# Nanobody design against a TenpIN family toxin

Target, a bacterial type III toxin-antitoxin system TenpIN family toxin: MAKIKLHQLTQDFYDEHSHLTEIADKNSNGNLEDKGRGYGVLMIQIKGYQFAIPLRSKMKHKENFPTKVYTQHNKQYRKGLDYTKAIIITDPRFVSHRSFKIPQDEFLKIVNSENRIIQSFEKYVNRYVQAYNTGDENILRRYQFSTLQNYHTELGCVSITNYSEQQTS

Starting nanobody and first template, numbered sequentially: EVQLLESGGGLVQPGGSLRLSCAASGRTSSINFMAWFRQAPGKERELVSEISVDGNTNYADSVKGRFTISRDNSKNTLYLQMNSLKPEDTAVYYCNAREFLRIGSVDYWGQGTLVTVSS

In silico complex, binder last:
Amino acid sequence: MAKIKLHQLTQDFYDEHSHLTEIADKNSNGNLEDKGRGYGVLMIQIKGYQFAIPLRSKMKHKENFPTKVYTQHNKQYRKGLDYTKAIIITDPRFVSHRSFKIPQDEFLKIVNSENRIIQSFEKYVNRYVQAYNTGDENILRRYQFSTLQNYHTELGCVSITNYSEQQTS
Amino acid sequence: EVQLLESGGGLVQPGGSLRLSCAASGRTSSINFMAWFRQAPGKERELVSEISVDGNTNYADSVKGRFTISRDNSKNTLYLQMNSLKPEDTAVYYCNAREFLRIGSVDYWGQGTLVTVSS
């Protein structure tokens, strides 16, 4: 039976993609400035593209798969797969051969929820595409910090203005 | 499943050459990435060279210009041409293949082939 592994992205990935919206600058985030360590990621295929979904901590939003919920200074935070920071990987050399290790109980939550993660992340992506194509500004505002904004071409996003311009009568 | 079998290791004098082969069998059509790693006694396993399905290559600094990775897709075989060998290249060399799944990924490893460069 195949064993899921978590990975890191290589430093070359961060060096070559620092320009993308909502991807952390290697100078602006202490966690991303660790040489050879970076974020752990889960690789997942959606719509024919390879996504890397980062493991993050101190999340307050709900667009994630939590592996742990914890309290720090009387505030509740989530730790787990952050769907809002998922990125498309087009060259597998950006995915390190080194495994990324997390506590076993958190890892087992991921392994035991594979179908749920696939379904929920796919729903997250599809909701963005639908909102963009219909001009739903209320939903789009909820994606303002999402990396999906970098991938309109890959995701097949079509603006509602284009539909109006295609009318022949 | 994928099985990897390395061959071509042996004893060689400094400055000599060897060509390593890695035969892949099983469900090889799903492999996205192949690589050579090496492990010298008392050291951690390290990446030597890698090649993607698109033919993009990468090399460790210590072997760049001396080693060439290549892949014959018709034979499902990975090669490492090692030239200008040095005693520091002495190690067990491992073939690696990586498959990306719908969720997660899998690494496959061969059993290794010993390369000894006598000084």
């Amino acid at each position: 039976m195949a064993k899921i592994k978590l990975h890191q992205l290589t430093q070359d990935f961060y060096d070559e993609h620092s320009h993308l919206t909502e991807i952390a600058d290697k100078n602006s985030n202490g966690n991303l400035e660790d040489k050879g360590r970076g974020y752990g990621v889960l690789m997942i295929q959606i719509k024919g593209y390879q996504f890397a979904i980062p493991l993050r901590s101190k999340m307050k939003h709900k667009e994630n798969f939590p592996t742990k919920v914890y309290t720090q200074h009387n505030k509740q935070y989530r730790k787990g797969l952050d769907y809002t920071k998922a990125i498309i990987i087009t060259d597998p050399r950006f995915v390190s051969h080194r495994s990324f290790k997390i506590p076993q109980d958190e890892f087992l939550k991921i392994v035991n929820s594979e179908n749920r993660i696939i379904q929920s992340f796919e729903k997250y992506v599809n909701r963005y595409v639908q909102a963009y194509n219909t001009g739903d500004e209320n939903i789009l505002r909820r994606y303002q910090f999402s990396t999906l904004q970098n991938y309109h071409t890959e995701l097949g996003c079509v603006s509602i203005t284009n539909y109006s311009e295609q009318q022949t009568s | 499943e994928v099985q990897l079998l390395e061959s071509g290791g042996g004893l060689v004098q400094p400055g000599g050459s060897l060509r390593l082969s890695c035969a892949a069998s099983g469900r090889t059509s799903s492999i996205n990435f192949m690589a050579w790693f090496r492990q010298a006694p008392g050291k951690e396993r390290e990446l030597v060279s890698e090649i993607s399905v698109d033919g993009n290559t990468n090399y460790a600094d210590s072997v760049k210009g001396r080693f060439t990775i290549s892949r014959d897709n018709s034979k499902n075989t990975l090669y490492l041409q090692m030239n200008s060998l040095k005693p520091e290249d002495t190690a067990v060399y491992y073939c690696n293949a990586r498959e990306f799944l719908r969720i997660g990924s899998v690494d496959y490893w061969g059993q290794g082939t010993l390369v000894t460069v006598s000084s």

All structures and binding outcomes here are computed predictions, not measurements.

## F100M, R102Q, G104L, S105N

When these CDR3 mutations are modeled, the complex is strongly destabilized. In the template, Phe100 packs against target Met43, Gln50, Pro92 and Val95, while Arg102, Gly104 and Ser105 hydrogen-bond to target Gln45, Met43 and His7, respectively. The variant has no reliable pose, so the loss cannot be traced to one site.

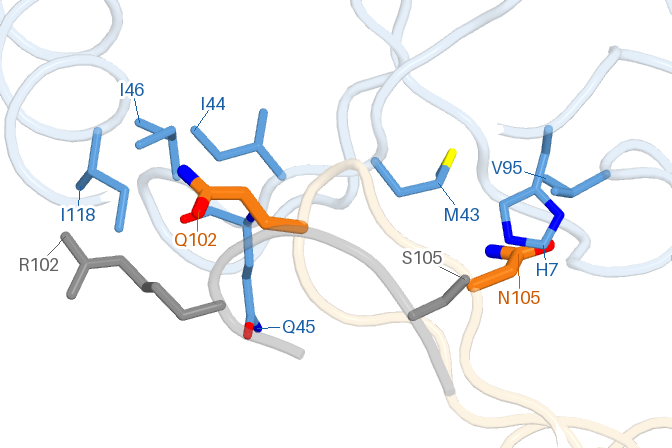
R102Q and S105N on the template's pose near target His7, Gln45 and Ile118, with old side chains gray, new ones orange and target residues blue. Throughout, dashed lines are the polar contacts of just the one model drawn; the text counts only contacts that most of the models share.

## F33L, R102D, I103Q, G104T

In this variant, the binder's predicted hold is weaker. Its placement is uncertain, but the template suggests two costs. Aspartate reverses the charge of Arg102, which pairs with target Glu122, and glutamine puts a polar group where Ile103 sits among target Ile4, Leu42, Ile44, Ile117 and Ile118.

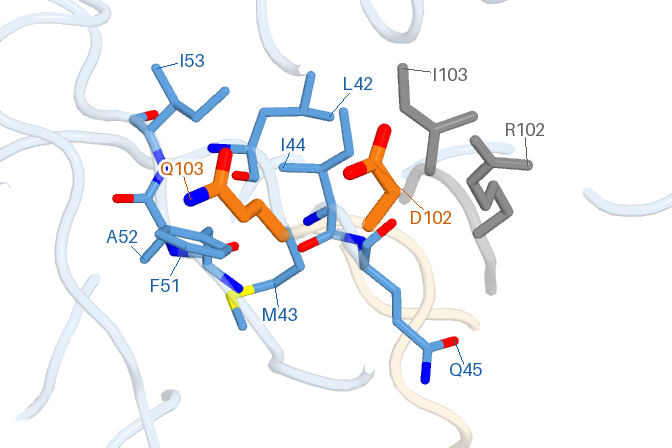
I103Q and R102D on the template's pose, with target Leu42, Ile44 and Gln45.

## N96K, F100G, L101E, S105D

Predicted binding after these mutations is greatly reduced, with no dependable pose. Glycine removes the Phe100 ring, and charges replace three neutral binder residues: Asn96, bonded to target His97; Leu101, against target Ala2; and Ser105, bonded to target His7. Lost packing and poorly accommodated charge may both contribute.

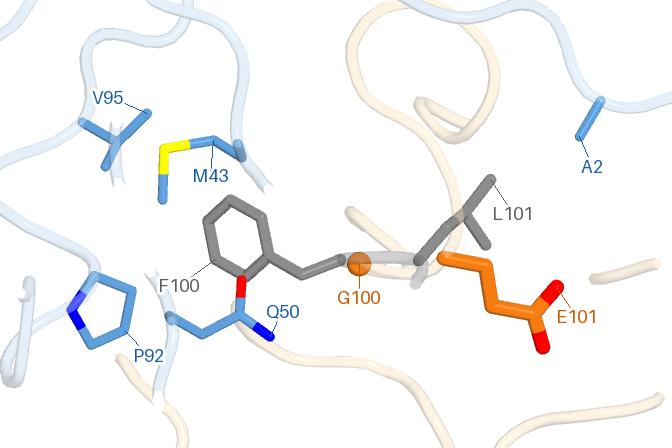
F100G and L101E on the template's pose, with target Ala2, Met43 and Val95.

## S105Y, V106G

Modeling this pair destabilizes the complex and leaves its geometry unresolved. Tyrosine may be too large to reproduce the hydrogen bond from Ser105 to target His7. Glycine removes the Val106 side chain that rests on target Ala2 and could loosen the loop.

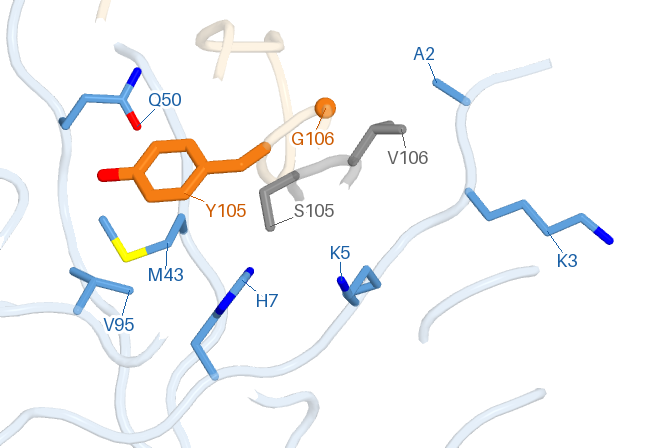
S105Y and V106G, with target Ala2, Lys5 and His7.

## R98M, L101V

With these mutations, the binder's computed hold is about the same. Met98 gives up arginine's hydrogen bonds to the backbone of target Val95 and Ser96, but keeps the packing on target His97 and adds His7. Val101 only grazes target Ala2 and Gln45. The binder's Phe100 gains a backbone hydrogen bond to target Gln45 and leaves Pro92. These exchanges apparently balance, and the starting design remains the template.

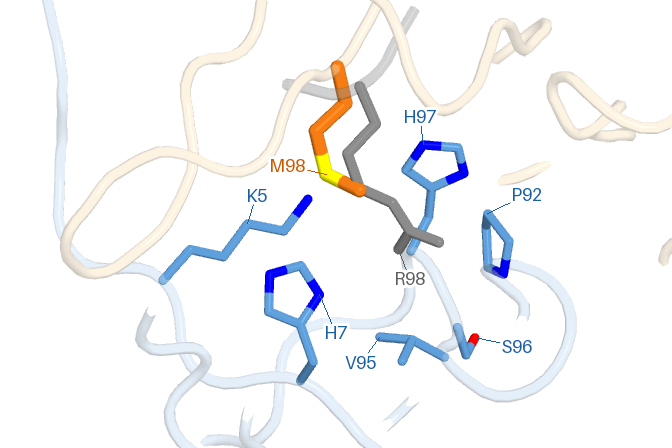
R98M, with target His7, Val95, Ser96 and His97.

## F33Y, N56Y, R102Q, D107S

Predicted binding after this set falls sharply, and no pose is well supported. Neutral residues replace the salt bridges from Arg102 to target Glu122 and from Asp107 to target Lys5, a plausible cost. The tyrosines add bulk at Phe33, which lies against target Pro92, Arg93 and His97, and at Asn56, which skims target Asp91.

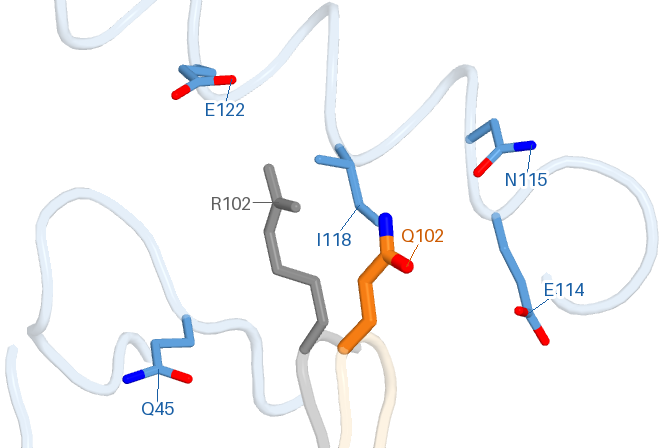
R102Q on the template's pose, with target Gln45, Ile118 and Glu122.

## R98E, F100Q, S105Y, V106D

The modeled complex is strongly destabilized by these mutations and has no settled arrangement. Polar or acidic groups replace Phe100 and Val106, probably sacrificing nonpolar packing on target Met43, Val95 and Ala2. Unlike the binder's Arg98, glutamate cannot donate hydrogen bonds to the target backbone.

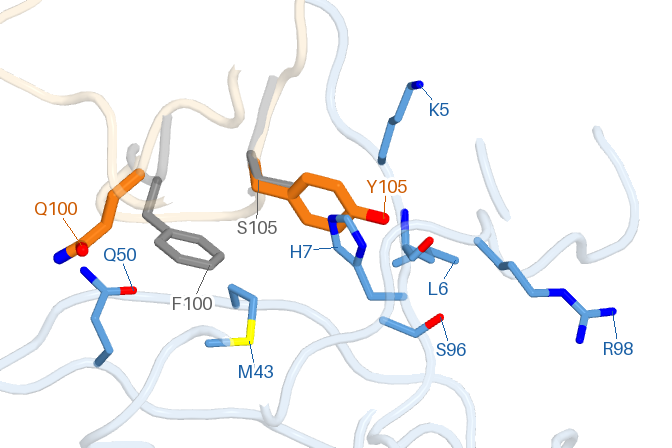
S105Y and F100Q on the template's pose, with target His7, Met43 and Gln50.

## E50K, G104Q

In this variant, the predicted hold is much weaker. Glu50 in CDR2 lightly contacts target Arg93 and His97, so a lysine there might be repelled by the arginine. Glutamine could also disturb the backbone pairing of Gly104 with target Met43. Without a trustworthy pose, neither explanation can be checked.

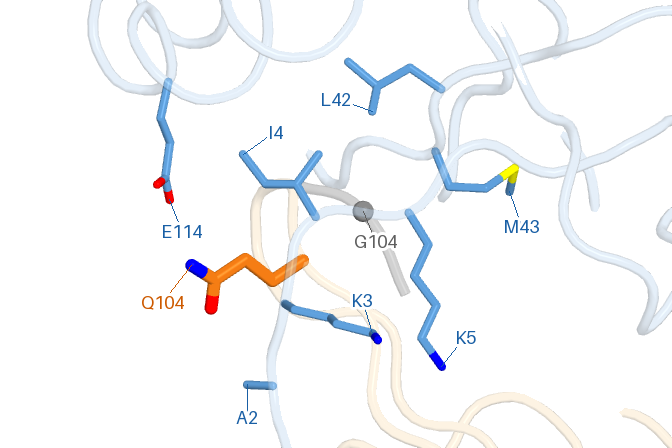
G104Q, with target Ile4, Met43 and Glu114.

## R98K, D107R

Computed binding after this pair is greatly reduced, and the binder cannot be placed with confidence. D107R turns the salt-bridge partner of target Lys5 into a like charge. It is the likelier cause, since the binder's Arg98 gave way to methionine without a net cost, although lysine may behave differently.

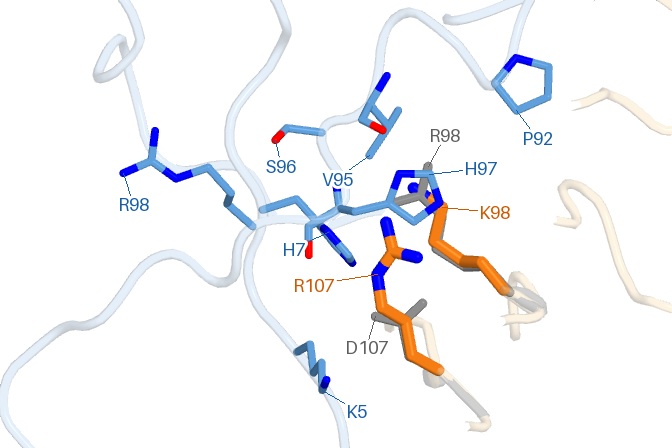
R98K and D107R on the template's pose, with target Lys5, Ser96 and His97.

## E50Y, S52G, L101H, R102Y

When these mutations are modeled, the complex is much less stable, with no clear pose. Ser52 loses the side chain that touches target Pro92, and Tyr102 cannot form a salt bridge with target Glu122. Rings at binder positions 50 and 101 may also fit poorly beside target His97 and Ala2.

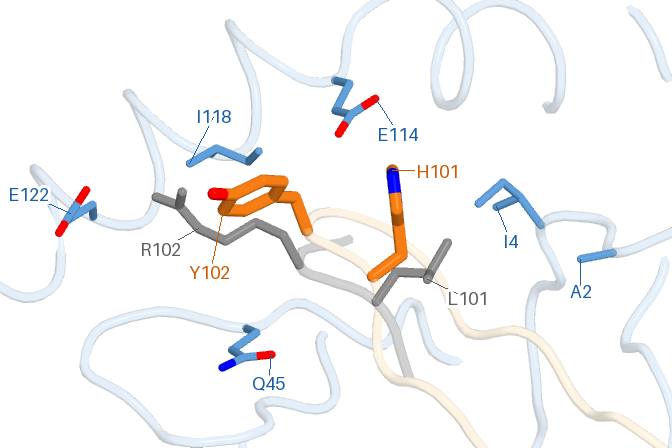
R102Y and L101H, with target Ala2, Gln45 and Glu122.

## S105G, D107Y

Here the binder's expected hold is far weaker. The pair removes the Ser105 hydroxyl and the Asp107 carboxylate, whose template partners are target His7 and Lys5. Although the new pose is uncertain, the result suggests that these polar contacts help anchor CDR3.

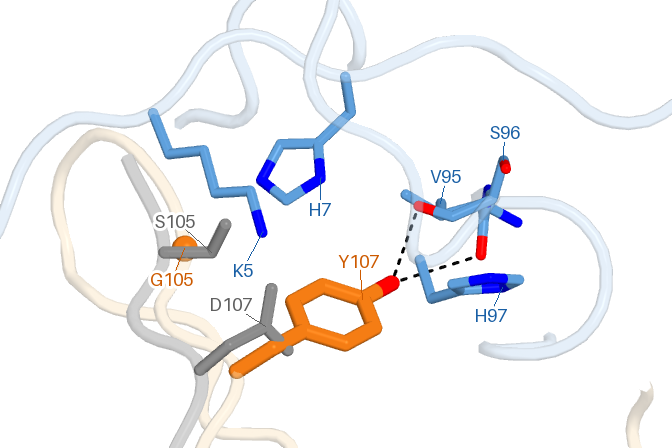
D107Y and S105G, with target Lys5 and His7.

## F33A, N96Q, R102Q, I103N

Predicted binding after these mutations drops steeply, leaving no credible pose. Asparagine is shorter and more polar than Ile103, and probably a poor match for the target's hydrophobic patch around Leu42 and Ile117. The mutations at Phe33 and Asn96, both touching target His97, and at Arg102 may add to the loss.

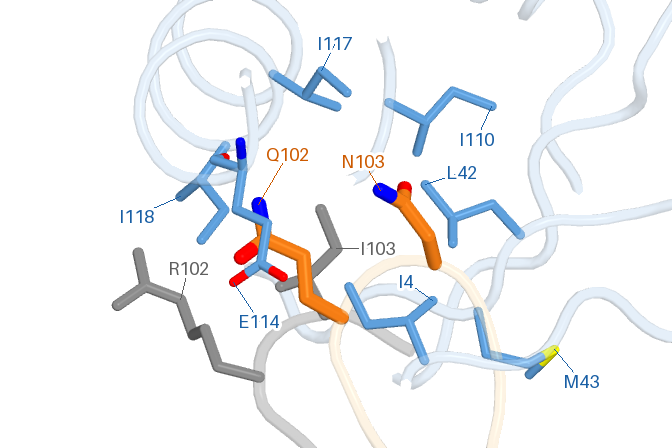
I103N and R102Q on the template's pose, with target Leu42, Ile117 and Ile118.

## R102V, I103D

Modeling these substitutions strongly destabilizes the complex, and the pose is undetermined. Asp103 would bring a negative charge into the same hydrophobic patch, near target Glu114. Val102 loses the charge that pairs with target Glu122.

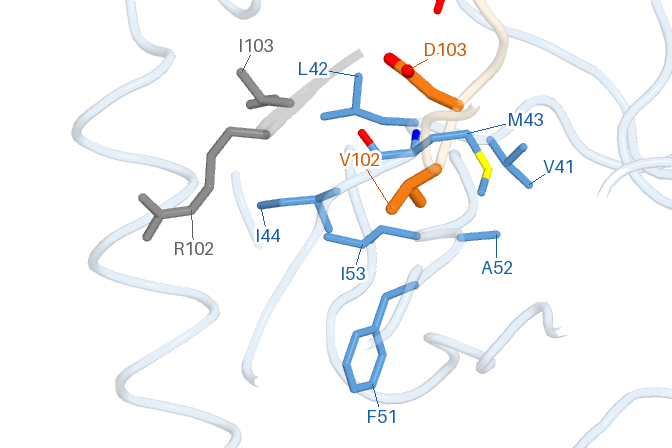
I103D and R102V on the template's pose, with target Leu42, Met43 and Ile44.

## F33G, R98M

In this variant, the predicted hold is much stronger. Phe33 had packed on target Pro92, Arg93 and His97; Gly33 instead makes a backbone hydrogen bond to His97. Binder Met34 does likewise, Ala35 packs against that histidine, and framework Leu47 reaches target Arg98. Binder Met98 again packs on target His7 and His97.

Removing the ring plausibly lets the target approach the nanobody's body. R98M was neutral alongside L101V, which points toward F33G, but glycine is not tested alone and may need the methionine. This variant becomes the template.

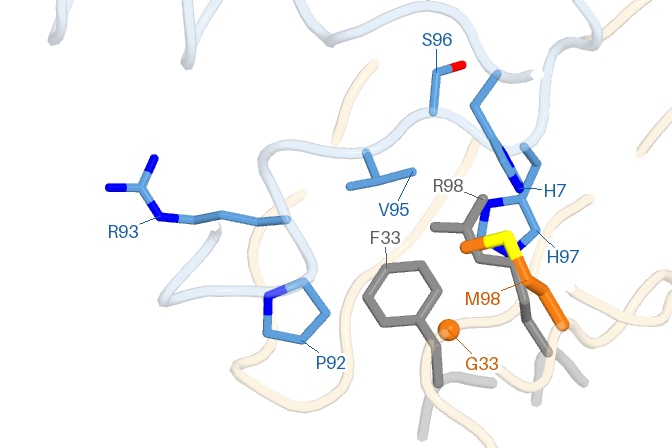
R98M and F33G, with target His7, Pro92, Arg93 and His97.

## D54G, N56S, L101V, G104Y

Predicted binding after these mutations improves over the new template. Tyr104 trades glycine's backbone bond with target Met43 for packing on target Ala2, Lys3, Ile4 and Glu114, plus a hydrogen bond to Glu114. D54G removes a negative charge close to target Asp91. Ser56 keeps the contact with target Arg93, while Val101 has no steady partner.

Elsewhere, binder Asn32, Phe100 and Ile103 gain packing on target Pro92, His7 and Ile4, respectively. Met34 loses its bond to target His97, and Arg102 and Asp107 lose packing on target Ile118 and Lys5. The added ring and reduced repulsion are plausible benefits, though neither is isolated. All four mutations are kept.

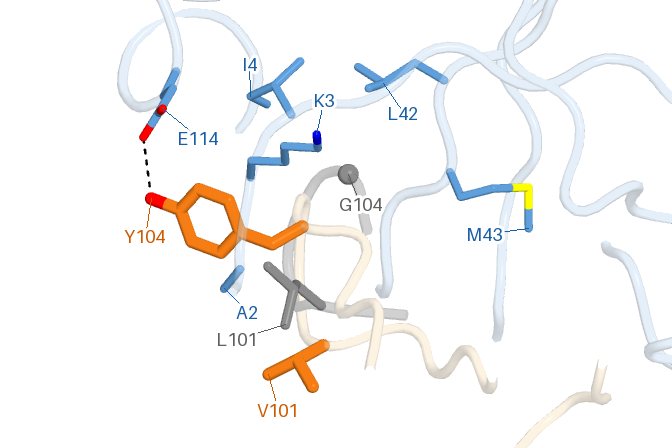
G104Y and L101V, with target Ala2, Lys3, Ile4 and Glu114.

## Final design and target preferences

The best design carries F33G, D54G, N56S, R98M, L101V and G104Y, and its predicted binding is far better than at the start: EVQLLESGGGLVQPGGSLRLSCAASGRTSSINGMAWFRQAPGKERELVSEISVGGSTNYADSVKGRFTISRDNSKNTLYLQMNSLKPEDTAVYYCNAMEFVRIYSVDYWGQGTLVTVSS

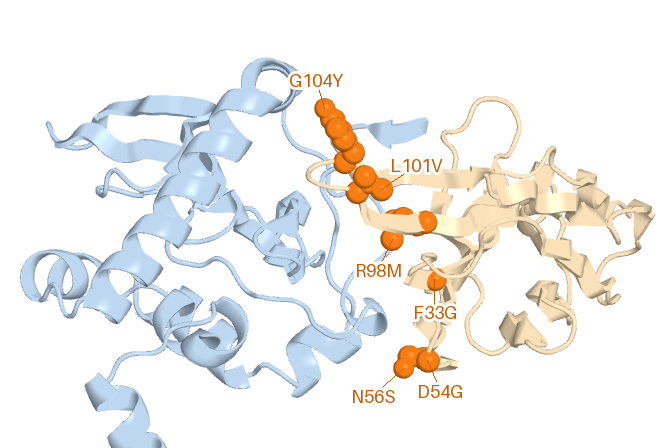
The final complex, with the target pale blue, the binder pale orange and mutated side chains as orange spheres.

The predictions favor a CDR3 with hydrophobic anchors: Phe100 against target Met43 and Val95, and Ile103 in the patch around target Leu42, Ile44 and Ile117. Tyr104 adds a ring and a hydrogen bond at target Glu114. Small, polar Ser105 suits target His7, and acidic Asp107 suits target Lys5. Backbone bonds from binder positions 102, 105 and 107 to target Gln45, Lys3 and Met1 secure the loop. Arg102 is retained, although its initial salt bridge is absent from the final model.

Around target His97, the models favor glycine at binder position 33 together with methionine at 98. Binder Glu50 hydrogen-bonds to target Ser96 and the His97 backbone, and framework Glu44 pairs with target Lys101.

The predictions argue against polar residues at binder positions 100 and 103, loss of the acid at 107, and an acid at 54 near target Asp91. Because every variant combines mutations, these single-position preferences remain inferences.